# Nanobody design against ribosomal protein uL18

The target was the bacterial large ribosomal subunit protein uL18.

Target sequence: MQNRQQKQKAIAQRRRRHRIRKRISGTAERPRLVVRRSLRNIEAQLVDDVAGHSIIGLSTLAKGFDKQIPRTQQGHELGKLIASKAKEQGVEKVVFDRAGLIYHGVIRAVAEGAREGGLQF

Starting nanobody, numbered sequentially: DVQLVESGGGLVQPGGSLRLSCAASGKPFSHLFMGWFRQAPGKEREFVVAINWNGDTKDAVSLEGRFTISRDNAKNTVYLQINSLRPEDTAVYYCASSDIYVFGREPRESDFDYWGQGTLVTVSS

In silico complex, binder last:
């Protein structure tokens, strides 16, 4: 019973991600900001869906990240950093991809940091 | 933090092929941006090819697609396949890595934080 419910949740989450991605598409001028989190790390990428390439990527594994502070604060700093790298490439606007993710905690912190760093979305 | 060790260099005939390897350690390999540069005698180090953590690749347009990068995350290794070797490909080949990738343009030396010692490829004339 529990395994069946968890399987159905995973299938539903995958379907939601598919539907959102069909409507959200990044370009070189306005790439898709993708955020993922794992048990120990937070990752962010800018994706140009027209070219089919991820054009900027970084995570909290990068040098200079303090892993001893709260994960939401790590996410906020990550957001500021990806915004800085985006601006070096002349990218000021992004499309934030929230596909299949609940917008709270760490994911929200990355978005807030990215806006503080100057990304528009 | 990241240690990179190249291997596979040597003397090769024109028109031949060679496969270089670069073993990486010190950080989770799946999150390393990996690339190859080369430096011919008397020249500046130049970009050859790179691969991001999604498997997307970018090669130097000037090299006409003769250089292919691949990665094996199980072995923490990137490979450089060099085909149709020419005498002008004689150079020291360097493996390079970064925690952050910027891939919206051709990668350059300043995008990489970690470097190997290099492996010499000599193409006889």
């Amino acid at each position: 019973m529990q395994n069946r419910q968890q399987k159905q949740k995973a299938i539903a989450q995958r379907r939601r991600r598919h539907r959102i991605r069909k409507r959200i598409s990044g370009t070189a001028e306005r790439p898709r900001l993708v955020v993922r989190r794992s048990l120990r790390n937070i990752e962010a990428q800018l994706v140009d869906d027209v070219a089919g390439h991820s054009i900027i990527g970084l995570s909290t594994l990068a040098k200079g990240f303090d892993k001893q502070i709260p994960r939401t604060q790590q996410g906020h700093e990550l957001g500021k950093l990806i915004a800085s790298k985006a601006k070096e490439q002349g990218v000021e606007k992004v499309v934030f991809d929230r596909a299949g993710l609940i917008y709270h905690g760490v994911i929200r912190a990355v978005a807030e940091g990215a806006r503080e760093g100057g990304l528009q979305f | 933090d990241v240690q990179l060790v190249e291997s596979g260099g040597g003397l090769v005939q024109p028109g031949g092929s060679l496969r270089l390897s670069c073993a990486a350690s010190g950080k989770p390999f799946s999150h390393l941006f990996m690339g190859w540069f080369r430096q011919a005698p008397g020249k500046e180090r130049e970009f050859v090819v790179a691969i991001n953590w999604n498997g997307d690749t970018k090669d130097a347009v000037s090299l006409e697609g003769r250089f292919t990068i691949s990665r094996d995350n199980a072995k923490n290794t990137v490979y450089l396949q060099i085909n149709s070797l020419r005498p002008e490909d004689t150079a020291v080949y360097y493996c390079a890595s970064s925690d952050i990738y910027v891939f919206g343009r051709e990668p350059r030396e300043s995008d990489f934080d970690y470097w190997g010692q290099g492996t010499l490829v000599t193409v006889s004339s």

All structures and binding outcomes here were computed, not measured.

1. The first variant combined D99S and V102I in CDR3. D99 had touched target A62 and hydrogen-bonded to the K63 backbone, while V102 lay against target Q89. Predicted affinity decreased, and the starting design remained the reference. S99 traded the K63 bond for a backbone bond to target S59 and packed against L61 and A62. I102 still met Q89, but binder I100 lost target K85. Either mutation could have been responsible.

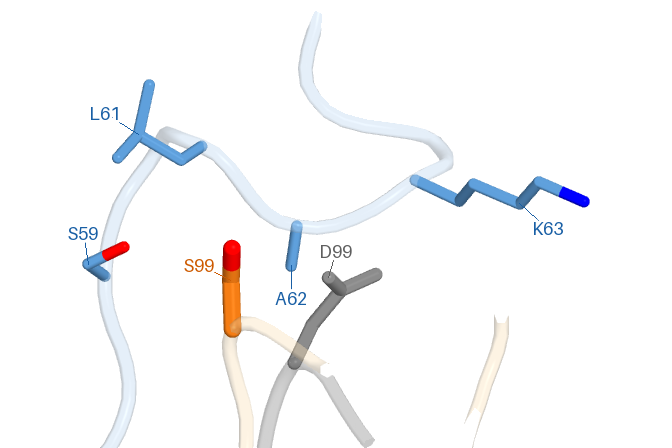
D99S is shown near target S59, L61, A62 and K63, with the old side chain gray, the new one orange and target residues blue. These views use one predicted model apiece and draw its polar contacts as dashes; the text counts only contacts that most of the models share.

2. H31I replaced a CDR1 histidine that hydrogen-bonded to target E43 and touched L61. The modelled interface was essentially unchanged in quality, and the mutation was not kept. Isoleucine retained only the L61 contact, and binder W53 lost target S59, so the histidine's bond probably contributed little.

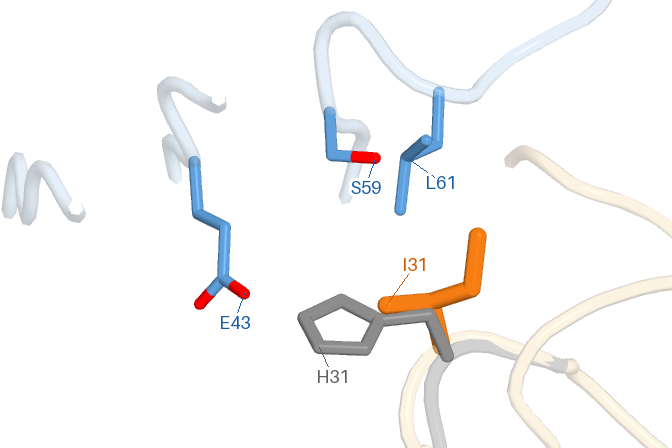
H31I is shown with target E43, S59 and L61.

3. In CDR2, W53R replaced a tryptophan lying across target strand residues Q45, G57, L58 and S59. Predicted affinity decreased sharply. Arginine formed a salt bridge with target E43 but gave up that packing, and binder N52 lost its bond to the target S54 backbone. A charge pair apparently could not replace the broad ring.

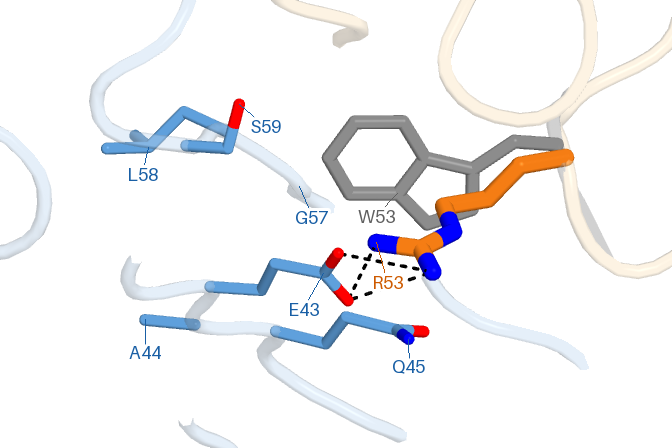
W53R is shown with target E43, Q45, G57, L58 and S59.

4. Y101R altered a CDR3 tyrosine that packed along target S54 to G57, hydrogen-bonded to Q45 and S54, and paired its backbone with G57. The modelled interface deteriorated severely. The binder could not be placed reliably, suggesting that a flexible, charged chain was a poor substitute for a flat ring on this strand.

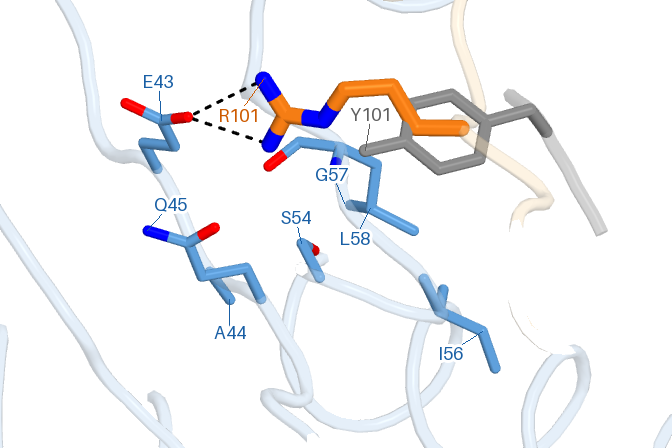
Y101R is shown with target Q45, S54, I56 and G57.

5. D113K reversed the charge of a CDR3 residue with no consistent target contact. A large decrease in predicted affinity followed. The lysine sat near target K63, where repulsion was the likely problem, and binder I100 lost its packing against target K85.

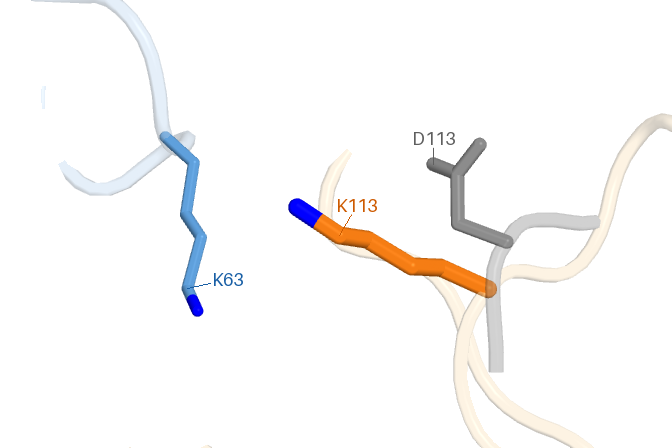
D113K is shown with target K63.

6. K27R in CDR1 was paired with F103L in CDR3. K27 had only grazed the target loop from L61 to K63, while F103 packed against target I55 and shared a backbone hydrogen bond with it. Predicted affinity increased, making this variant the reference. R27 bonded to the L61 backbone and lay against K63, although binder P28 lost L61. L103 preserved both I55 contacts. The firmer hold on the loop may have helped, but neither mutation was tested alone.

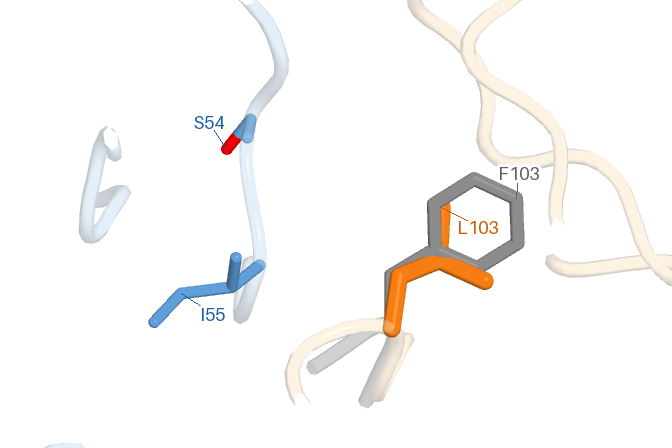
F103L is shown with target S54 and I55.

7. N52Q and W53F came together in CDR2. N52 had bonded to the target S54 backbone, and W53 now bonded to target E43 while covering G57 and L58. The modelled interface deteriorated greatly, and no dependable binding arrangement emerged. The longer amide may have misplaced its bond, or the smaller ring, lacking a hydrogen-bond donor, may have fitted poorly.

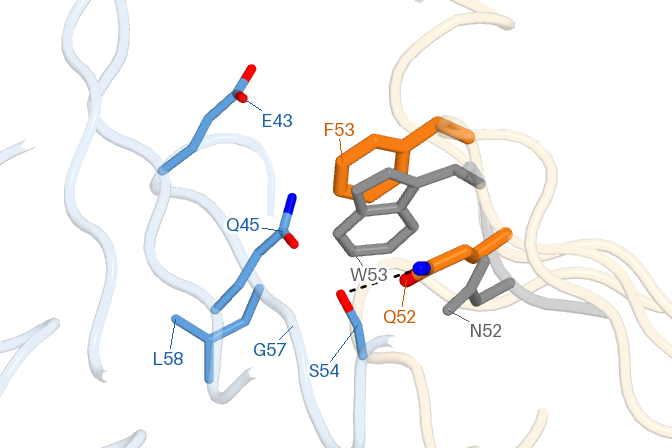
N52Q and W53F are shown with target E43, Q45, S54, G57 and L58.

8. W53R was tried on the updated reference, removing the indole from target E43, G57 and L58. Predicted affinity decreased. Arginine again made only the E43 salt bridge, supporting the inference that packing mattered more here than complementary charge.

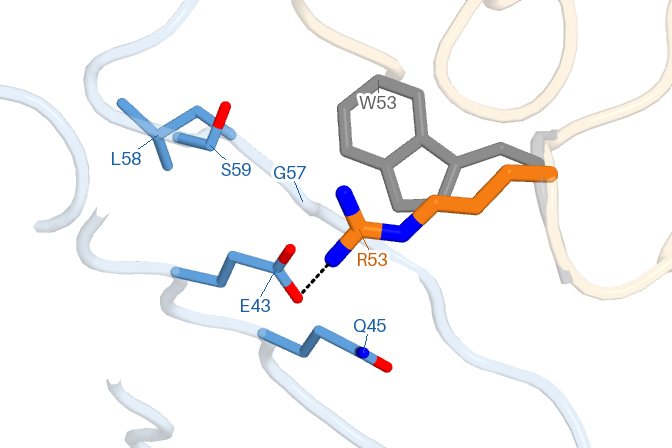
W53R is shown beside target E43, Q45, G57, L58 and S59.

9. H31R and F33P changed CDR1, where H31 touched target L61 and F33 had no stable target partner. Predicted affinity decreased steeply, and the binder's placement became uncertain. Proline may have distorted the backbone supporting the loop, though its effect could not be separated from arginine's.

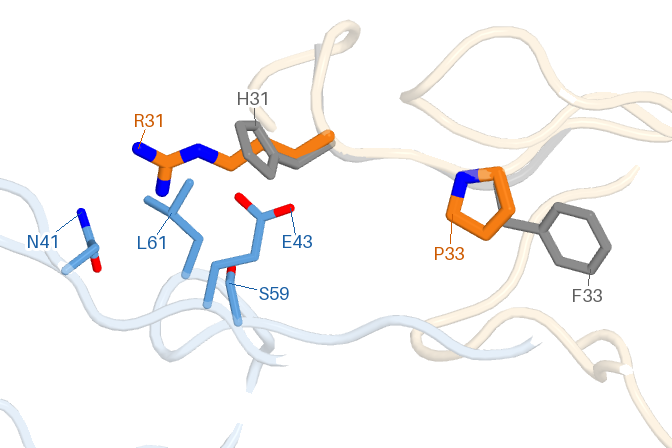
H31R and F33P are overlaid on the reference pose, with target N41, E43, S59 and L61.

10. I100K replaced a CDR3 isoleucine nestled against target strand residue L58 and helix residues L81 and K85. The result was a severe deterioration of the modelled interface, with no well-defined pose. A charge was probably costly to bury beside leucines, particularly with another lysine nearby.

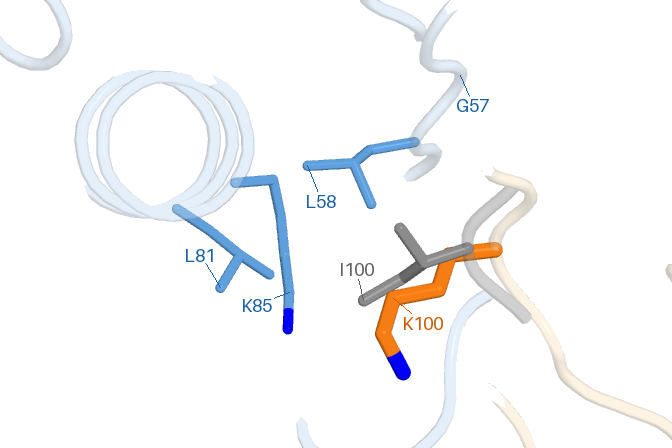
I100K is shown with target G57, L58, L81 and K85.

11. Y101P replaced the tyrosine that lay along target S54 to G57 and bonded to Q45, S54 and the G57 backbone. Predicted affinity decreased greatly. The binder adopted a different pose, with P101 against target H76. Proline lacks both an aromatic ring and a backbone NH, so it likely undermined packing and strand pairing together.

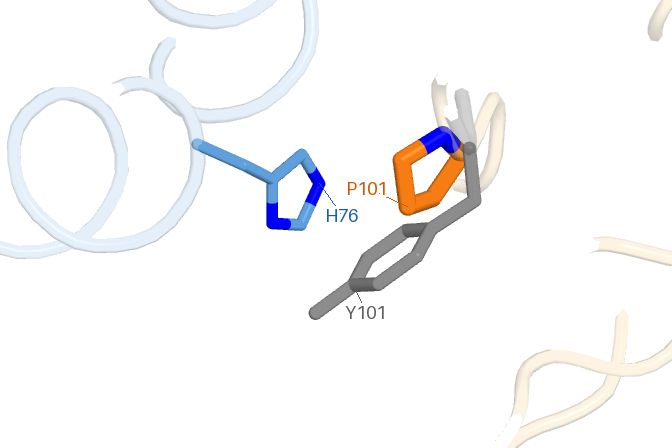
Y101P is shown with target H76, with the old binder overlaid on the new pose.

12. D56K reversed a CDR2 charge that rested against target H53 and bonded to the S54 backbone. The modelled interface deteriorated. Lysine merely brushed target G52, while binder N52, N54 and V102 lost their respective contacts with target S54, Q45 and Q89. The short hydrogen-bond acceptor had probably helped seat the whole loop.

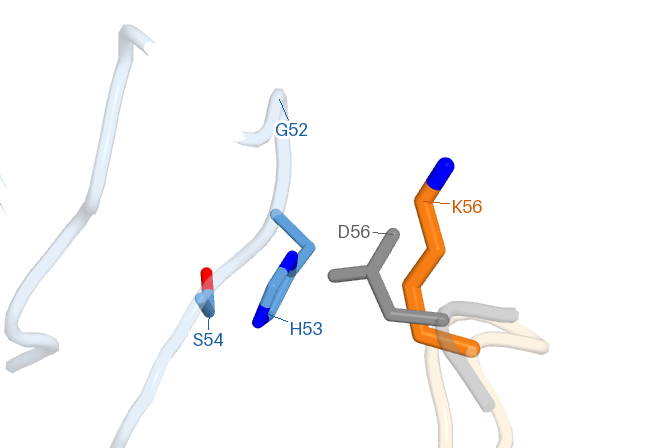
D56K is shown with target G52, H53 and S54.

13. D99V removed the CDR3 carboxylate that touched target A62 and bonded to the K63 backbone. Predicted affinity decreased markedly. Valine kept only the A62 contact. Its nonpolar side chain cannot accept a hydrogen bond, which likely explained the loss; the earlier serine variant had also lacked the K63 bond.

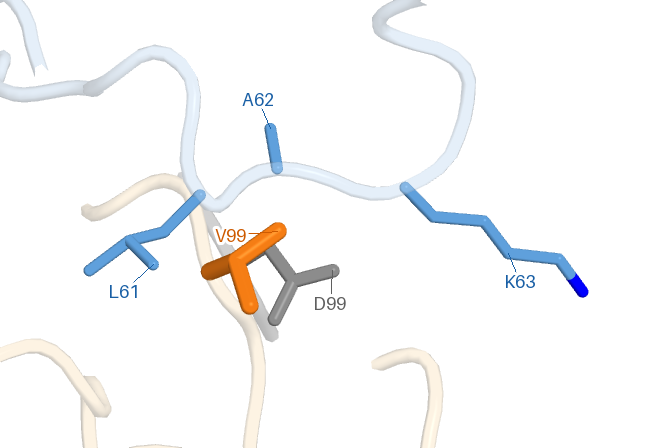
D99V is shown with target L61, A62 and K63.

14. T57K changed a CDR2 residue that only skimmed target H53. The modelled interface improved, and this variant became the reference. Lysine remained just as peripheral, and binder Y101 lost its bond to target Q45, so the contacts did not explain the gain.

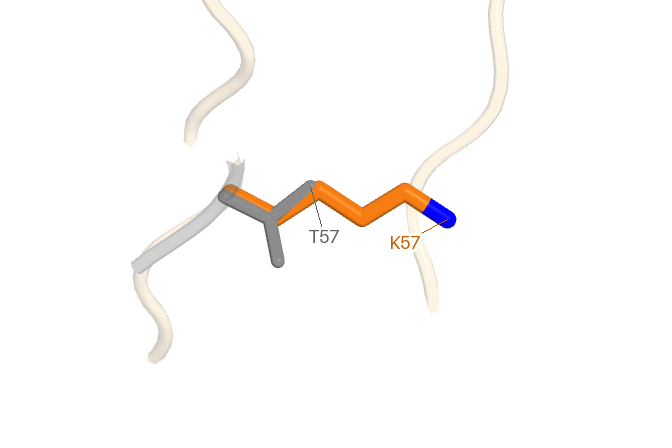
T57K is shown with no target residue close enough to draw.

15. Y101R and L103I were combined in CDR3. Y101 had covered target S54 to G57, and L103 paired with the target I55 backbone. Predicted affinity decreased drastically, leaving no trustworthy pose. Y101R alone had done the same earlier, so it was probably sufficient, and the effect of L103I remained unknown.

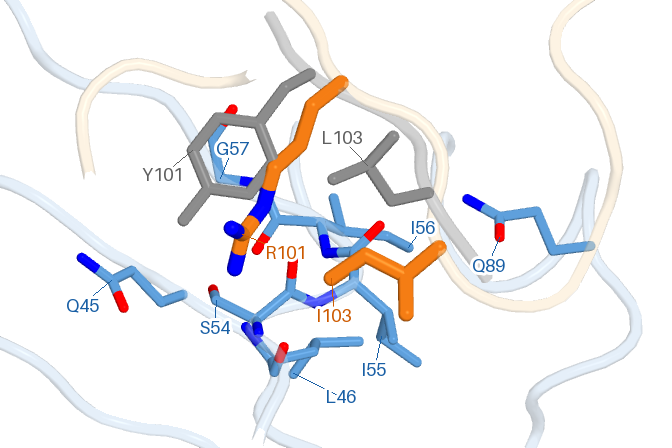
Y101R and L103I are overlaid on the reference pose, with target Q45, S54 to G57 and Q89.

16. W53R was combined with D99E. W53 had contacted target E43, G57 and L58, and D99 had engaged target A62 and K63. The modelled interface deteriorated substantially. E99 preserved the aspartate's contacts, while R53 again exchanged packing for the E43 salt bridge. Binder Y101 regained its bond to target Q45, but binder G104 lost its backbone bond to target I55. Removing tryptophan likely contributed, with glutamate's share unresolved.

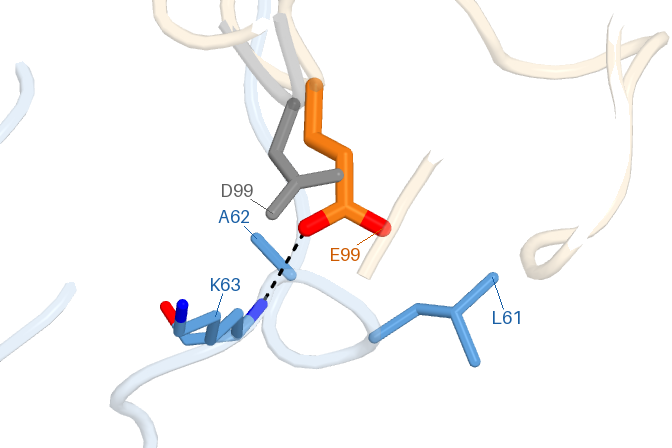
D99E is shown with target L61, A62 and K63.

17. Y101F removed the hydroxyl from the tyrosine that hydrogen-bonded to target S54 and packed from S54 to G57. Predicted affinity increased, and the mutation was kept. F101 retained the strand packing and G57 backbone bond and also lay against target Q45, while binder N54 gained a bond to S54. The ring thus appeared to be the important feature, with N54 perhaps taking over the hydroxyl's role.

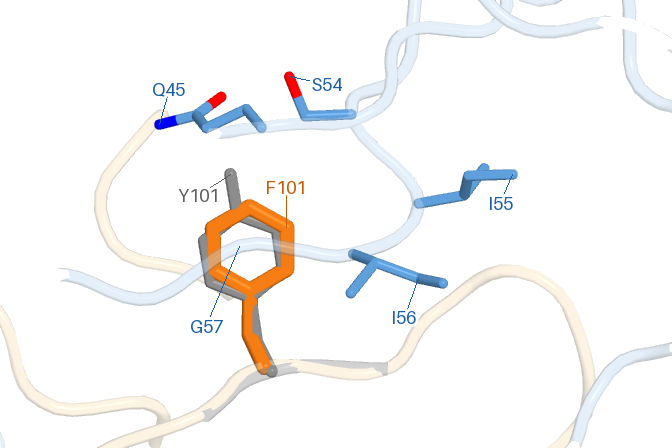
Y101F is shown with target Q45, S54, I55, I56 and G57.

The best design carried K27R, T57K, Y101F and F103L. Its interface was confidently modelled, and its predicted affinity was far above that of the starting nanobody.

Final sequence: DVQLVESGGGLVQPGGSLRLSCAASGRPFSHLFMGWFRQAPGKEREFVVAINWNGDKKDAVSLEGRFTISRDNAKNTVYLQINSLRPEDTAVYYCASSDIFVLGREPRESDFDYWGQGTLVTVSS

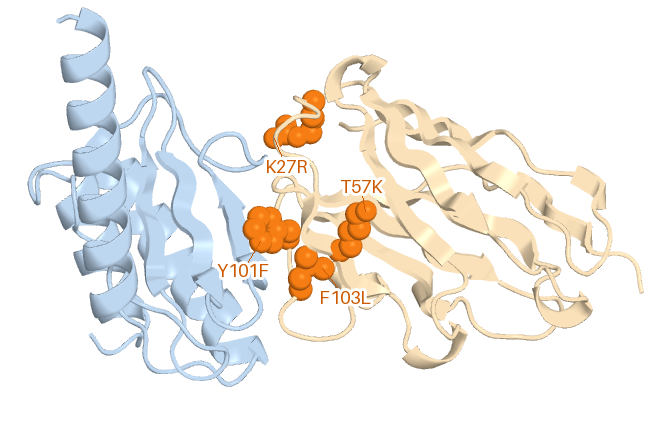
The final complex is shown with the target pale blue, the binder pale orange and the mutated side chains as orange spheres.

The predictions favored a binder that covered the target strand from S54 to L58 with nonpolar side chains and paired with its backbone through binder positions 101, 103 and 104. They preferred an aromatic ring at 101, with phenylalanine ahead of tyrosine, tryptophan at 53, and hydrophobic isoleucine at 100. Around this core they favored short hydrogen-bond acceptors, with binder D56 and D99 reaching the target backbone at S54 and K63. Binder R27 and L103 were supported only as a pair, K57 helped for unclear reasons, and position 31 tolerated isoleucine. The models disfavored positive charge at binder positions 53, 56, 100, 101 and 113, even where it created a salt bridge, as well as valine at 99 and proline at 101.